# Fitting an antibody to acetone carboxylase

Let's begin with the surface our binder covers on acetone carboxylase from Actinomycetes. A helix and neighboring strands form a patch of aromatic and aliphatic side chains, bordered by charged residues. Everything here, structures and outcomes alike, is predicted, and nothing comes from a binding measurement.

Here is the target: MTAELECARAECRERATHHIVWRNPRIHAEDRRKIWLACDAHVGFLSDYLRARDFPVTVHEGMPA

And here is the starting antibody Fv: VH: QVQLVQSGAEVKKPGSSVKVSCKASGGTGNVFFMSWVRQAPGQGLEYLGEVESVYNDANYNKKFKGRVTITADKSTSTAYMELSSLRSEDTAVYYCARESLVRGKTPTLMAYWGQGTMVTVSS VL: DVVMTQSPLSLPVTLGQPASISCRSSQSLLESNGITYLNWFQQRPGQSPRRLIYKVSNRESGVPDRFSGSGSGTDFTLKISRVEAEDVGVYYCMQDAQEPYTFGQGTKLEIK

This is the structural model for those sequences.
């Protein structure tokens, strides 16, 4: 399985089942969308981590289009 | 519970480079944002930039962009700050700082700080 | 860049008495999500900085309740209701509303 299909957490080699779309709104003048890939076990942890930074976050099943 | 341990003090000549490491232990594991802040002797605090560990993506204070490279290695929970083209005014203590996450609580940017790394630039 | 200005820069205080430190930002730290991004840090002599207060008035875990933060918009205050010997050090305000994050100049608190 290639790294681009794996869960974002370093110890996790599970296939991603979700993608988490987020951005850092504190960076001036840049409209970026970043994606973290997550397996079922870690999607909650990874999305909660990003939300704790007050970042906008949306969680989607499957891989990005 | 998170501890940040930085590499040891450095003495450098003008025009050279320095790379400071910051290893995290405890806490939330290998997913992190790491900030770098410096303090010249007898002076205040100055933010250098921040990196996220998942994709090794960084942003920099524009005052240092072009001379500073901030990276992360999520497999070792370690962040690095490299400063090139050193000048005497870069003499400072360099700190790494990491946020704390408590589920259901307010985020806490720069909640944990390393012990600092003294970088002395002299001829 | 958002400029953070502290006053006073030097603050001698008698042990057991209150202390107050002012911080002013060059623009509002209130963001569109309704949150104001102002922090206070303490740096004891020879130590790394330690966060005391985040989001204006929230005490970090383990920070005594004699420390309090207040303010809004561009004007903020850190108060210590009764100064103790361990409070000696330099206090910094910091904004994380906009990158680059910026600190005030610091206020050196000393026991008289």
């Amino acid at each position: 399985m290639t790294a681009e299909l794996e869960c974002a957490r370093a110890e996790c080699r599970e296939r991603a089942t979700h993608h988490i779309v987020w951005r850092n709104p504190r960076i001036h003048a840049e409209d970026r969308r970043k994606i973290w890939l997550a397996c079922d076990a870690h999607v909650g942890f990874l999305s909660d981590y990003l939300r704790a930074r007050d970042f906008p976050v949306t969680v989607h099943e499957g891989m990005p289009a | 519970q998170v501890q940040l341990v930085q590499s040891g003090a450095e003495v450098k000549k003008p025009g050279s480079s320095v790379k400071v490491s910051c290893k995290a232990s405890g806490g939330t594991g290998n997913v992190f944002f790491m900030s770098w802040v410096r303090q010249a002797p007898g002076q205040g605090l100055e933010y250098l930039g921040e990196v996220e560990s998942v994709y090794n993506d960084a942003n920099y204070n524009k005052k240092f962009k072009g001379r500073v490279t901030i990276t992360a290695d999520k497999s070792t929970s370690t962040a690095y700050m490299e400063l090139s083209s050193l000048r005497s005014e870069d003499t400072a203590v360099y700190y790494c700082a990491r946020e704390s996450l408590v589920r259901g609580k307010t985020p806490t940017l720069m909640a944990y700080w390393g012990q600092g790394t003294m970088v002395t630039v002299s001829s | 860049d958002v400029v953070m200005t502290q006053s006073p820069l030097s603050l001698p205080v008698t042990l057991g008495q209150p202390a107050s430190i002012s911080c002013r930002s060059s623009q509002s730290l209130l963001e569109s999500n309704g949150i104001t991004y102002l922090n206070w840090f303490q740096q004891r002599p020879g130590q790394s900085p330690r966060r005391l207060i985040y989001k204006v008035s929230n005490r970090e875990s383990g920070v005594p309740d004699r420390f309090s933060g207040s303010g809004s918009g561009t004007d903020f205050t850190l108060k210590i209701s009764r100064v103790e010997a361990e409070d000696v050090g330099v206090y910094y305000c910091m904004q994380d509303a906009q990158e680059p994050y910026t600190f005030g100049q610091g206020t050196k608190l000393e026991i008289k």

HC and LC mark the binder's heavy and light chains, each numbered sequentially. Every trial changes the working design, the best so far, and is compared with it.

## 1. HC F32V

We start in CDR-H1, where HC F32, which only grazes target Y49, becomes valine. Honestly, the mutant looks like a wash in the prediction. Valine rests against target W36 and Y49, but neighboring HC V31 lets go of target R9, W36 and F45, so gains and losses may cancel. We leave this change behind, as we will any tie.

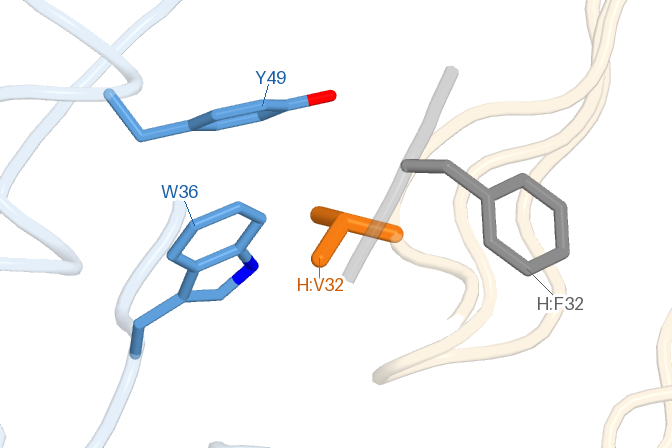
HC F32V beside target W36 and Y49, with the old side chain gray, the new one orange and target residues blue. In every panel, a dashed line is a polar contact in that particular model; a bond that most other predictions lack is treated as absent in the text.

## 2. LC Y101L

In CDR-L3, LC Y101 leans on target R26. We evaluate leucine, and the result is predicted to bind about as tightly as the working design. Target R26 still meets this position and gains salt bridges to HC E50 and LC E99. It loses a backbone hydrogen bond and its packing with LC Y37, which may offset them.

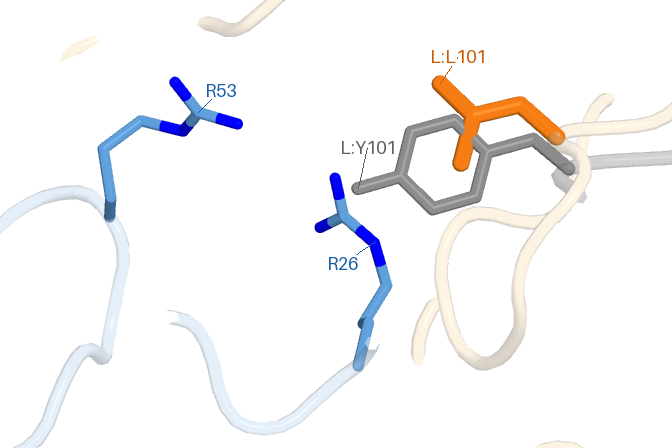
LC Y101L with target R26 and R53.

## 3. HC F33Y

HC F33, in CDR-H1, sits among target W22, W36, Y49, L50, R53 and F55. Tyrosine adds just a hydroxyl. For binding, the change is predicted to be harmful. The variant cannot be placed reliably, so we can only infer that this largely hydrophobic pocket has little room or use for a polar group.

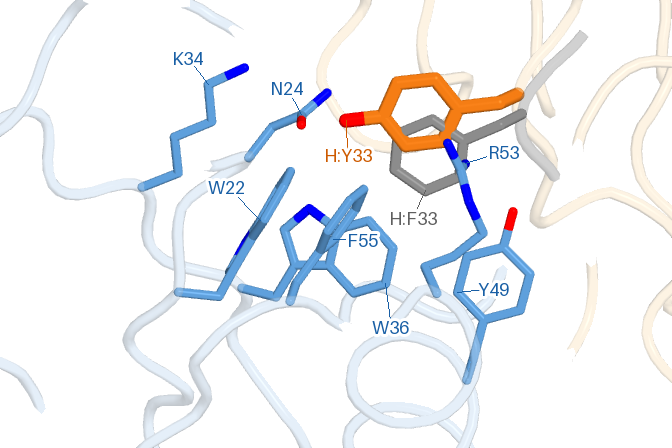
HC F33Y among target residues including W22, W36, Y49 and F55.

## 4. HC F32L

Back to HC F32 and its glancing contact with target Y49, this time with leucine. The mutant looks like a predicted improvement, and it becomes the working design. Leucine reaches target W36, L46 and Y49, while HC E52 gains contacts with target W22 and W36 and a salt bridge to target K34. HC V31 loses the same contacts as in the valine trial. Leucine, longer than valine and more flexible than phenylalanine, plausibly fits well enough to repay that loss.

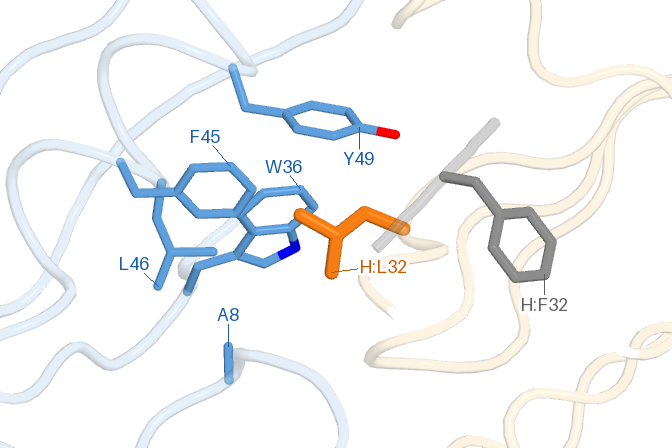
HC F32L with target A8, W36, F45, L46 and Y49.

## 5. HC F33R

HC F33 now nestles among target W22, W36, Y49, L50 and F55. It is arginine that we try here, and the computed result is a far looser binder. No trustworthy pose emerges. Burying a charge probably costs even more than burying tyrosine's hydroxyl, and phenylalanine stays.

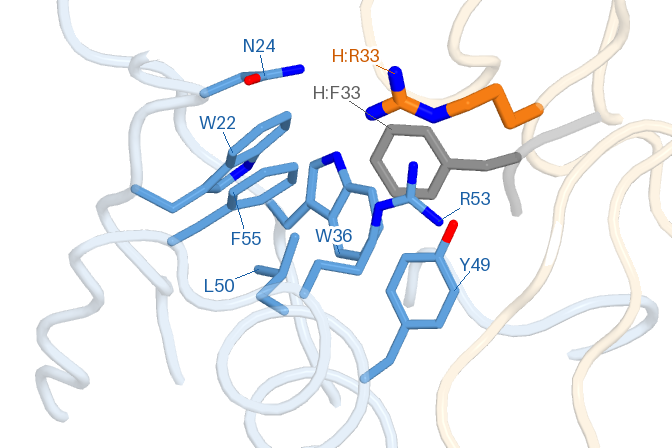
HC F33R among target residues including W22, W36, Y49, L50 and F55.

## 6. HC N30F

HC N30, in CDR-H1, touches target F45, and we make it phenylalanine. For predicted binding, this is inconsequential. The ring keeps that contact and adds target R9 and A10, so touching more residues need not bring a benefit.

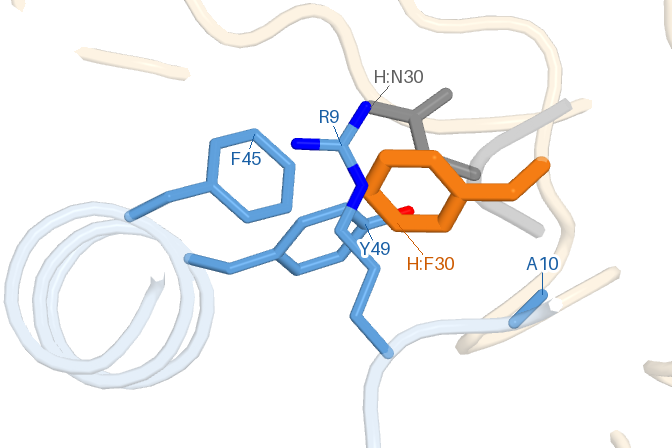
HC N30F with target R9, A10, F45 and Y49.

## 7. HC V31I

Next door, HC V31, now without a lasting hold on the target, grows into isoleucine. Honestly, the modelled mutant looks no different. Isoleucine finds no partner either, which may be why, although HC F33 picks up target R53.

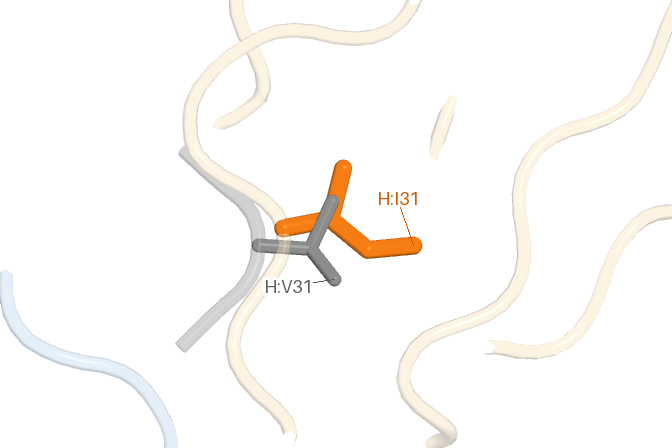
HC V31I, with no target residue near enough to draw.

## 8. LC Y37L

In CDR-L1, LC Y37 lies against target R26 and D54 and hydrogen bonds to both. With leucine there, we get a binder predicted to be looser than the working design. Leucine only brushes the pair and has no hydroxyl to offer. The lost reach and hydrogen bonds likely explain the drop, and we keep tyrosine.

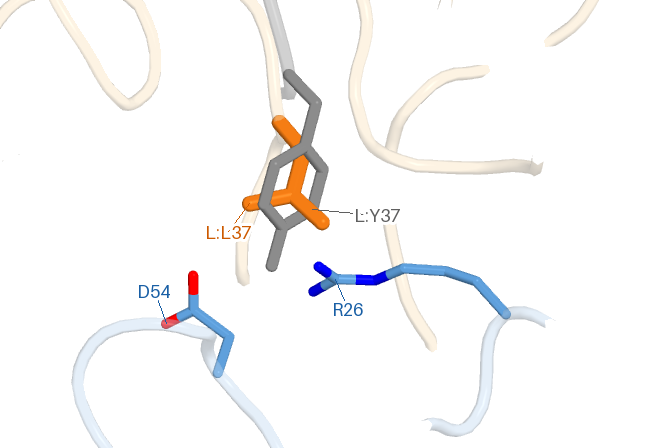
LC Y37L with target R26 and D54.

## 9. HC N30H

We return to HC N30, against target F45, and put in histidine. The predicted effect on binding is negligible. Histidine contacts target R9 instead and hydrogen bonds to it, apparently trading one modest interaction for another.

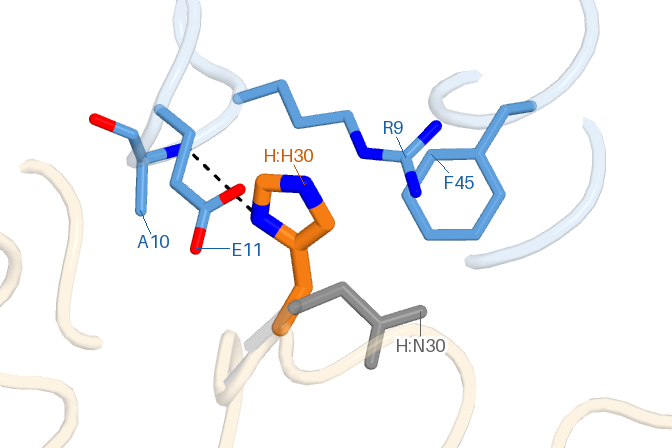
HC N30H with target R9, A10, E11 and F45.

## 10. HC T28K

HC T28, in CDR-H1, skims target R9 and now becomes lysine. Frankly, the prediction looks like a draw. A hydrogen bond to target R9 appears, but it involves backbone, and the new charge finds no salt bridge, so lysine itself may add little.

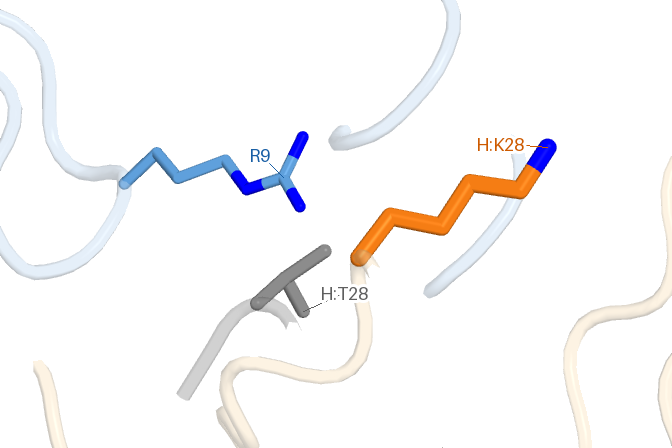
HC T28K beside target R9.

## 11. LC D96S

LC D96, in CDR-L3, has a backbone hydrogen bond with target R26. Serine is the candidate, and the resulting binder is expected to hold about as tightly as the working design. Serine scarcely meets target R26, while HC F33 gains target R53. The aspartate seems dispensable here.

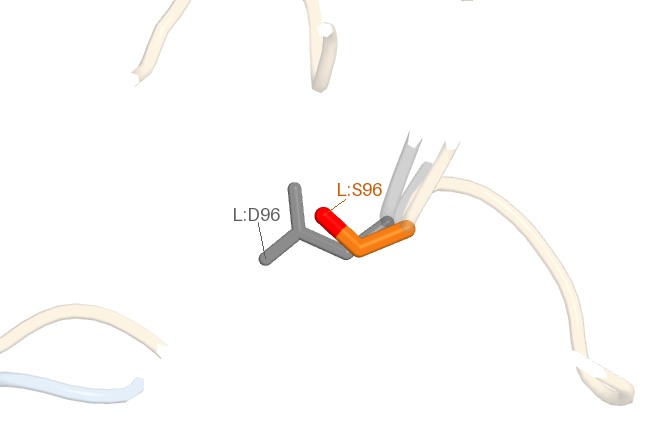
LC D96S, with no target residue within drawing range.

## 12. HC S100L

Over in CDR-H3, HC S100 has no consistent target partner, and we swap in leucine. For modelled binding, the change is immaterial. HC L32 gains a backbone hydrogen bond to target Y49, but the new leucine engages nothing on the target, so its bulk probably goes unused.

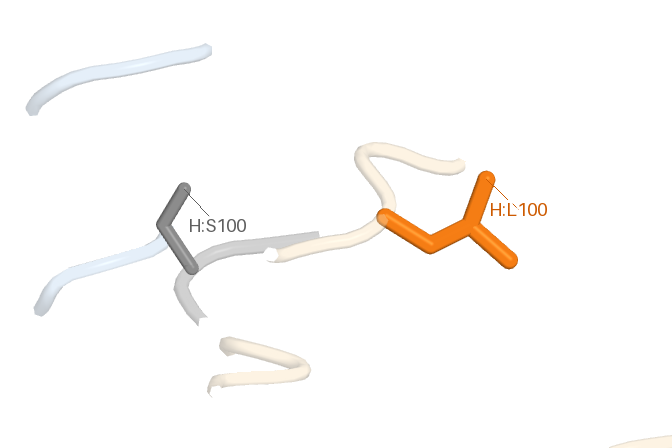
HC S100L, with the old binder laid onto the new pose and no target residue close enough to show.

## 13. HC Y55R

HC Y55, in CDR-H2, hydrogen bonds to the backbone of target I35. What about arginine? The computed mutant looks like a wash. Arginine bonds to the same backbone, suggesting that either donor will serve, and HC F33 again adds target R53.

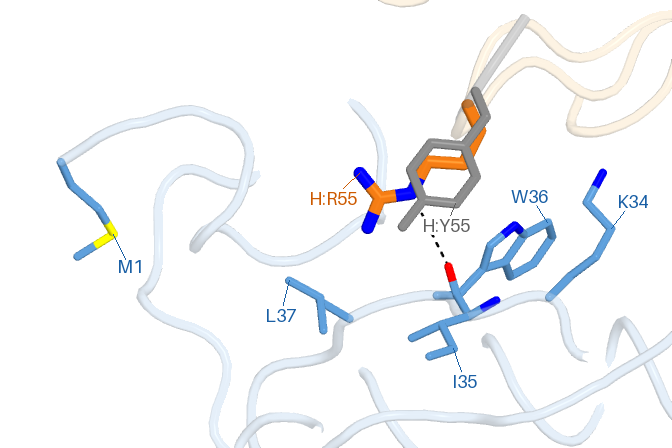
HC Y55R with target M1, K34, I35, W36 and L37.

## 14. HC N30S

Now we shrink HC N30, the neighbor of target F45, to serine. The resulting binder is predicted to match the working design. Serine makes only faint contact with target R9 and A10, HC F33 gains target R53, and HC E52 loses its salt bridge to target K34. With three quite different replacements tying, this position appears permissive.

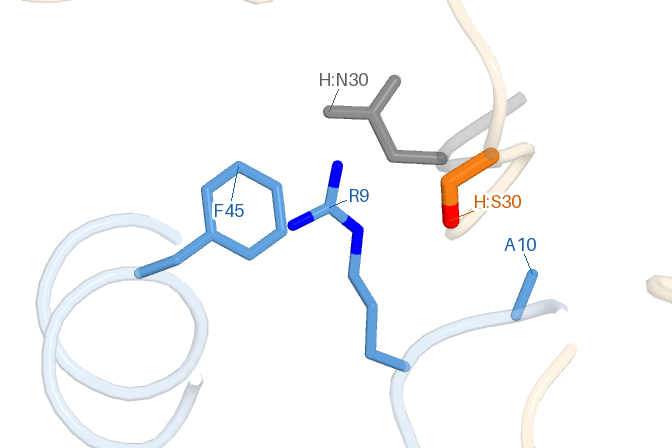
HC N30S with target R9, A10 and F45.

## 15. LC K55L

LC K55, in CDR-L2, forms a salt bridge with target D54, and leucine removes its charge. For binding, this is predicted to be very harmful. The pose is too uncertain to read, but leaving that aspartate without its positive partner is a likely cause. Lysine stays.

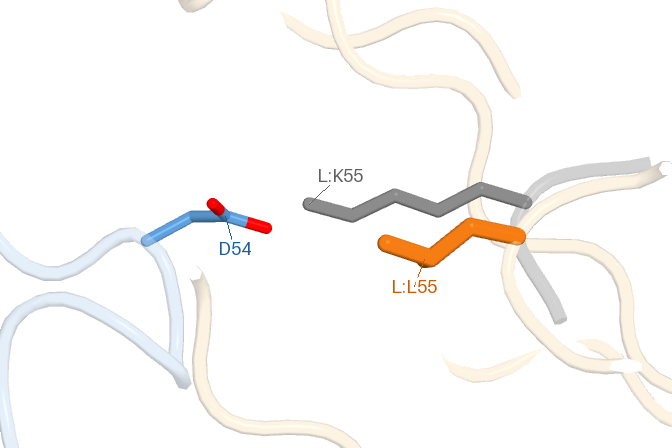
LC K55L near target D54, with the variant laid onto the earlier design's pose.

## 16. HC S100T

HC S100, still not engaging the target, becomes threonine, which keeps the hydroxyl and adds a methyl. Honestly, this looks like a predicted tie. Threonine stays disengaged, as leucine did, and LC E99 loses touch with target I27 at no evident cost.

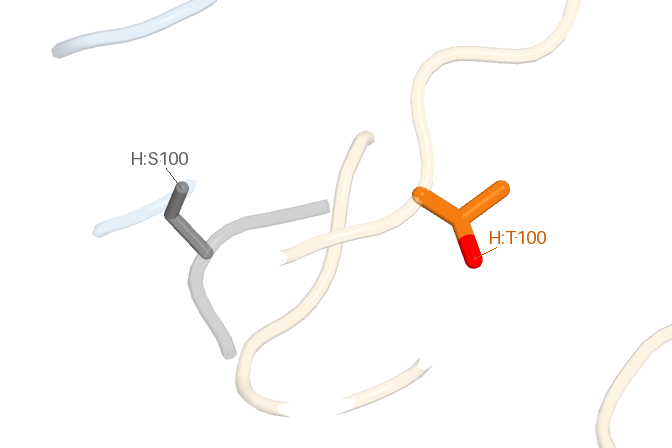
HC S100T, with the old binder laid onto the new pose and no target residue in range.

## 17. HC E99L

HC E99, in CDR-H3, began with a hydrogen bond to target Y49 and a salt bridge to target R53, but holds neither in the working design. It is leucine that we evaluate, and the result is predicted to be a far tighter binder. We carry it forward.

Yet leucine makes no persistent target contact either. Elsewhere, framework residue HC K74 trades a hydrogen bond to the backbone of target A8 for a backbone-to-backbone one with target E11. These contacts don't explain so large a gain. Perhaps removing an unpaired, partly buried charge helps the loop settle.

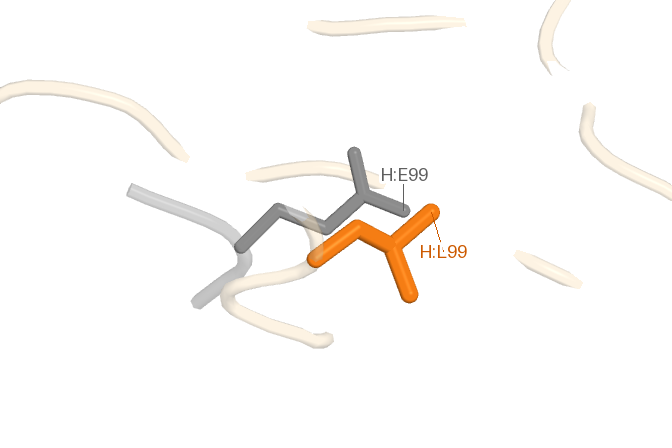
HC E99L, with no target residue close enough to draw.

## 18. HC A111E

HC A111, also in CDR-H3 and without a regular target partner, becomes glutamate. For predicted binding, it makes little difference. The glutamate finds no partner on the target either, presumably because it lies too far away.

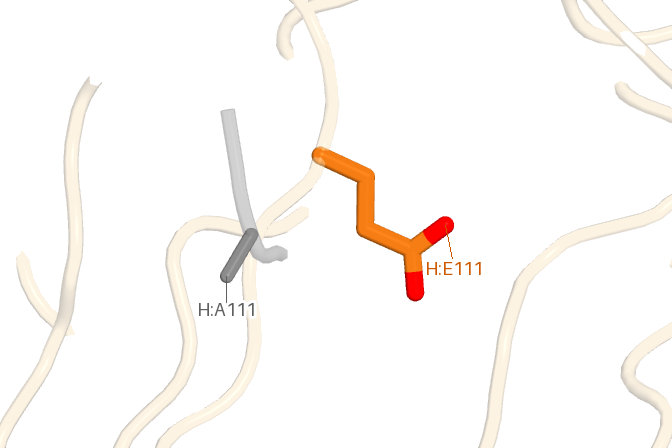
HC A111E, with the old binder laid onto the new pose and no target residue near enough to show.

## What this target wants

The best design carries HC F32L and HC E99L, and is predicted to be far better than the start, with moderate confidence in its modelled interface.

Here is its sequence: VH: QVQLVQSGAEVKKPGSSVKVSCKASGGTGNVLFMSWVRQAPGQGLEYLGEVESVYNDANYNKKFKGRVTITADKSTSTAYMELSSLRSEDTAVYYCARLSLVRGKTPTLMAYWGQGTMVTVSS VL: DVVMTQSPLSLPVTLGQPASISCRSSQSLLESNGITYLNWFQQRPGQSPRRLIYKVSNRESGVPDRFSGSGSGTDFTLKISRVEAEDVGVYYCMQDAQEPYTFGQGTKLEIK

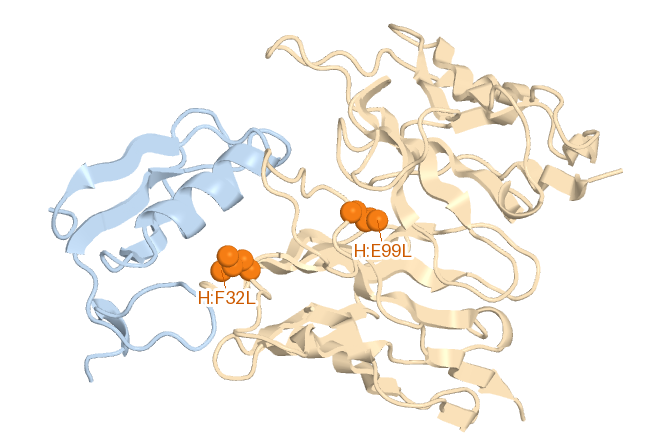
The whole final complex, with the target pale blue, the binder pale orange and side chains that differ from the start as orange spheres.

So what do the predictions favor? At the center, they favor well-fitted hydrophobic side chains: leucine at HC 32 against target W36, F45, L46 and Y49, and phenylalanine at HC 33 among target W22, W36, Y49, L50 and F55. Avoid a hydroxyl or a positive charge in that pocket.

At the rim, they favor polar partners: lysine at LC 55 for target D54, and tyrosine at LC 37 for target D54 and R26. Leucine at either position weakens predicted binding. At HC 99, by contrast, they prefer leucine to a glutamate that has lost its target partners, though we have seen this only with HC L32 present.

Finally, the changes tried at HC 28, 30, 31, 55, 100 and 111 and at LC 96 and 101 make little difference, even when they add contacts. The predictions favor fitting the aromatic patch and keeping target D54 paired over adding contacts around the edge.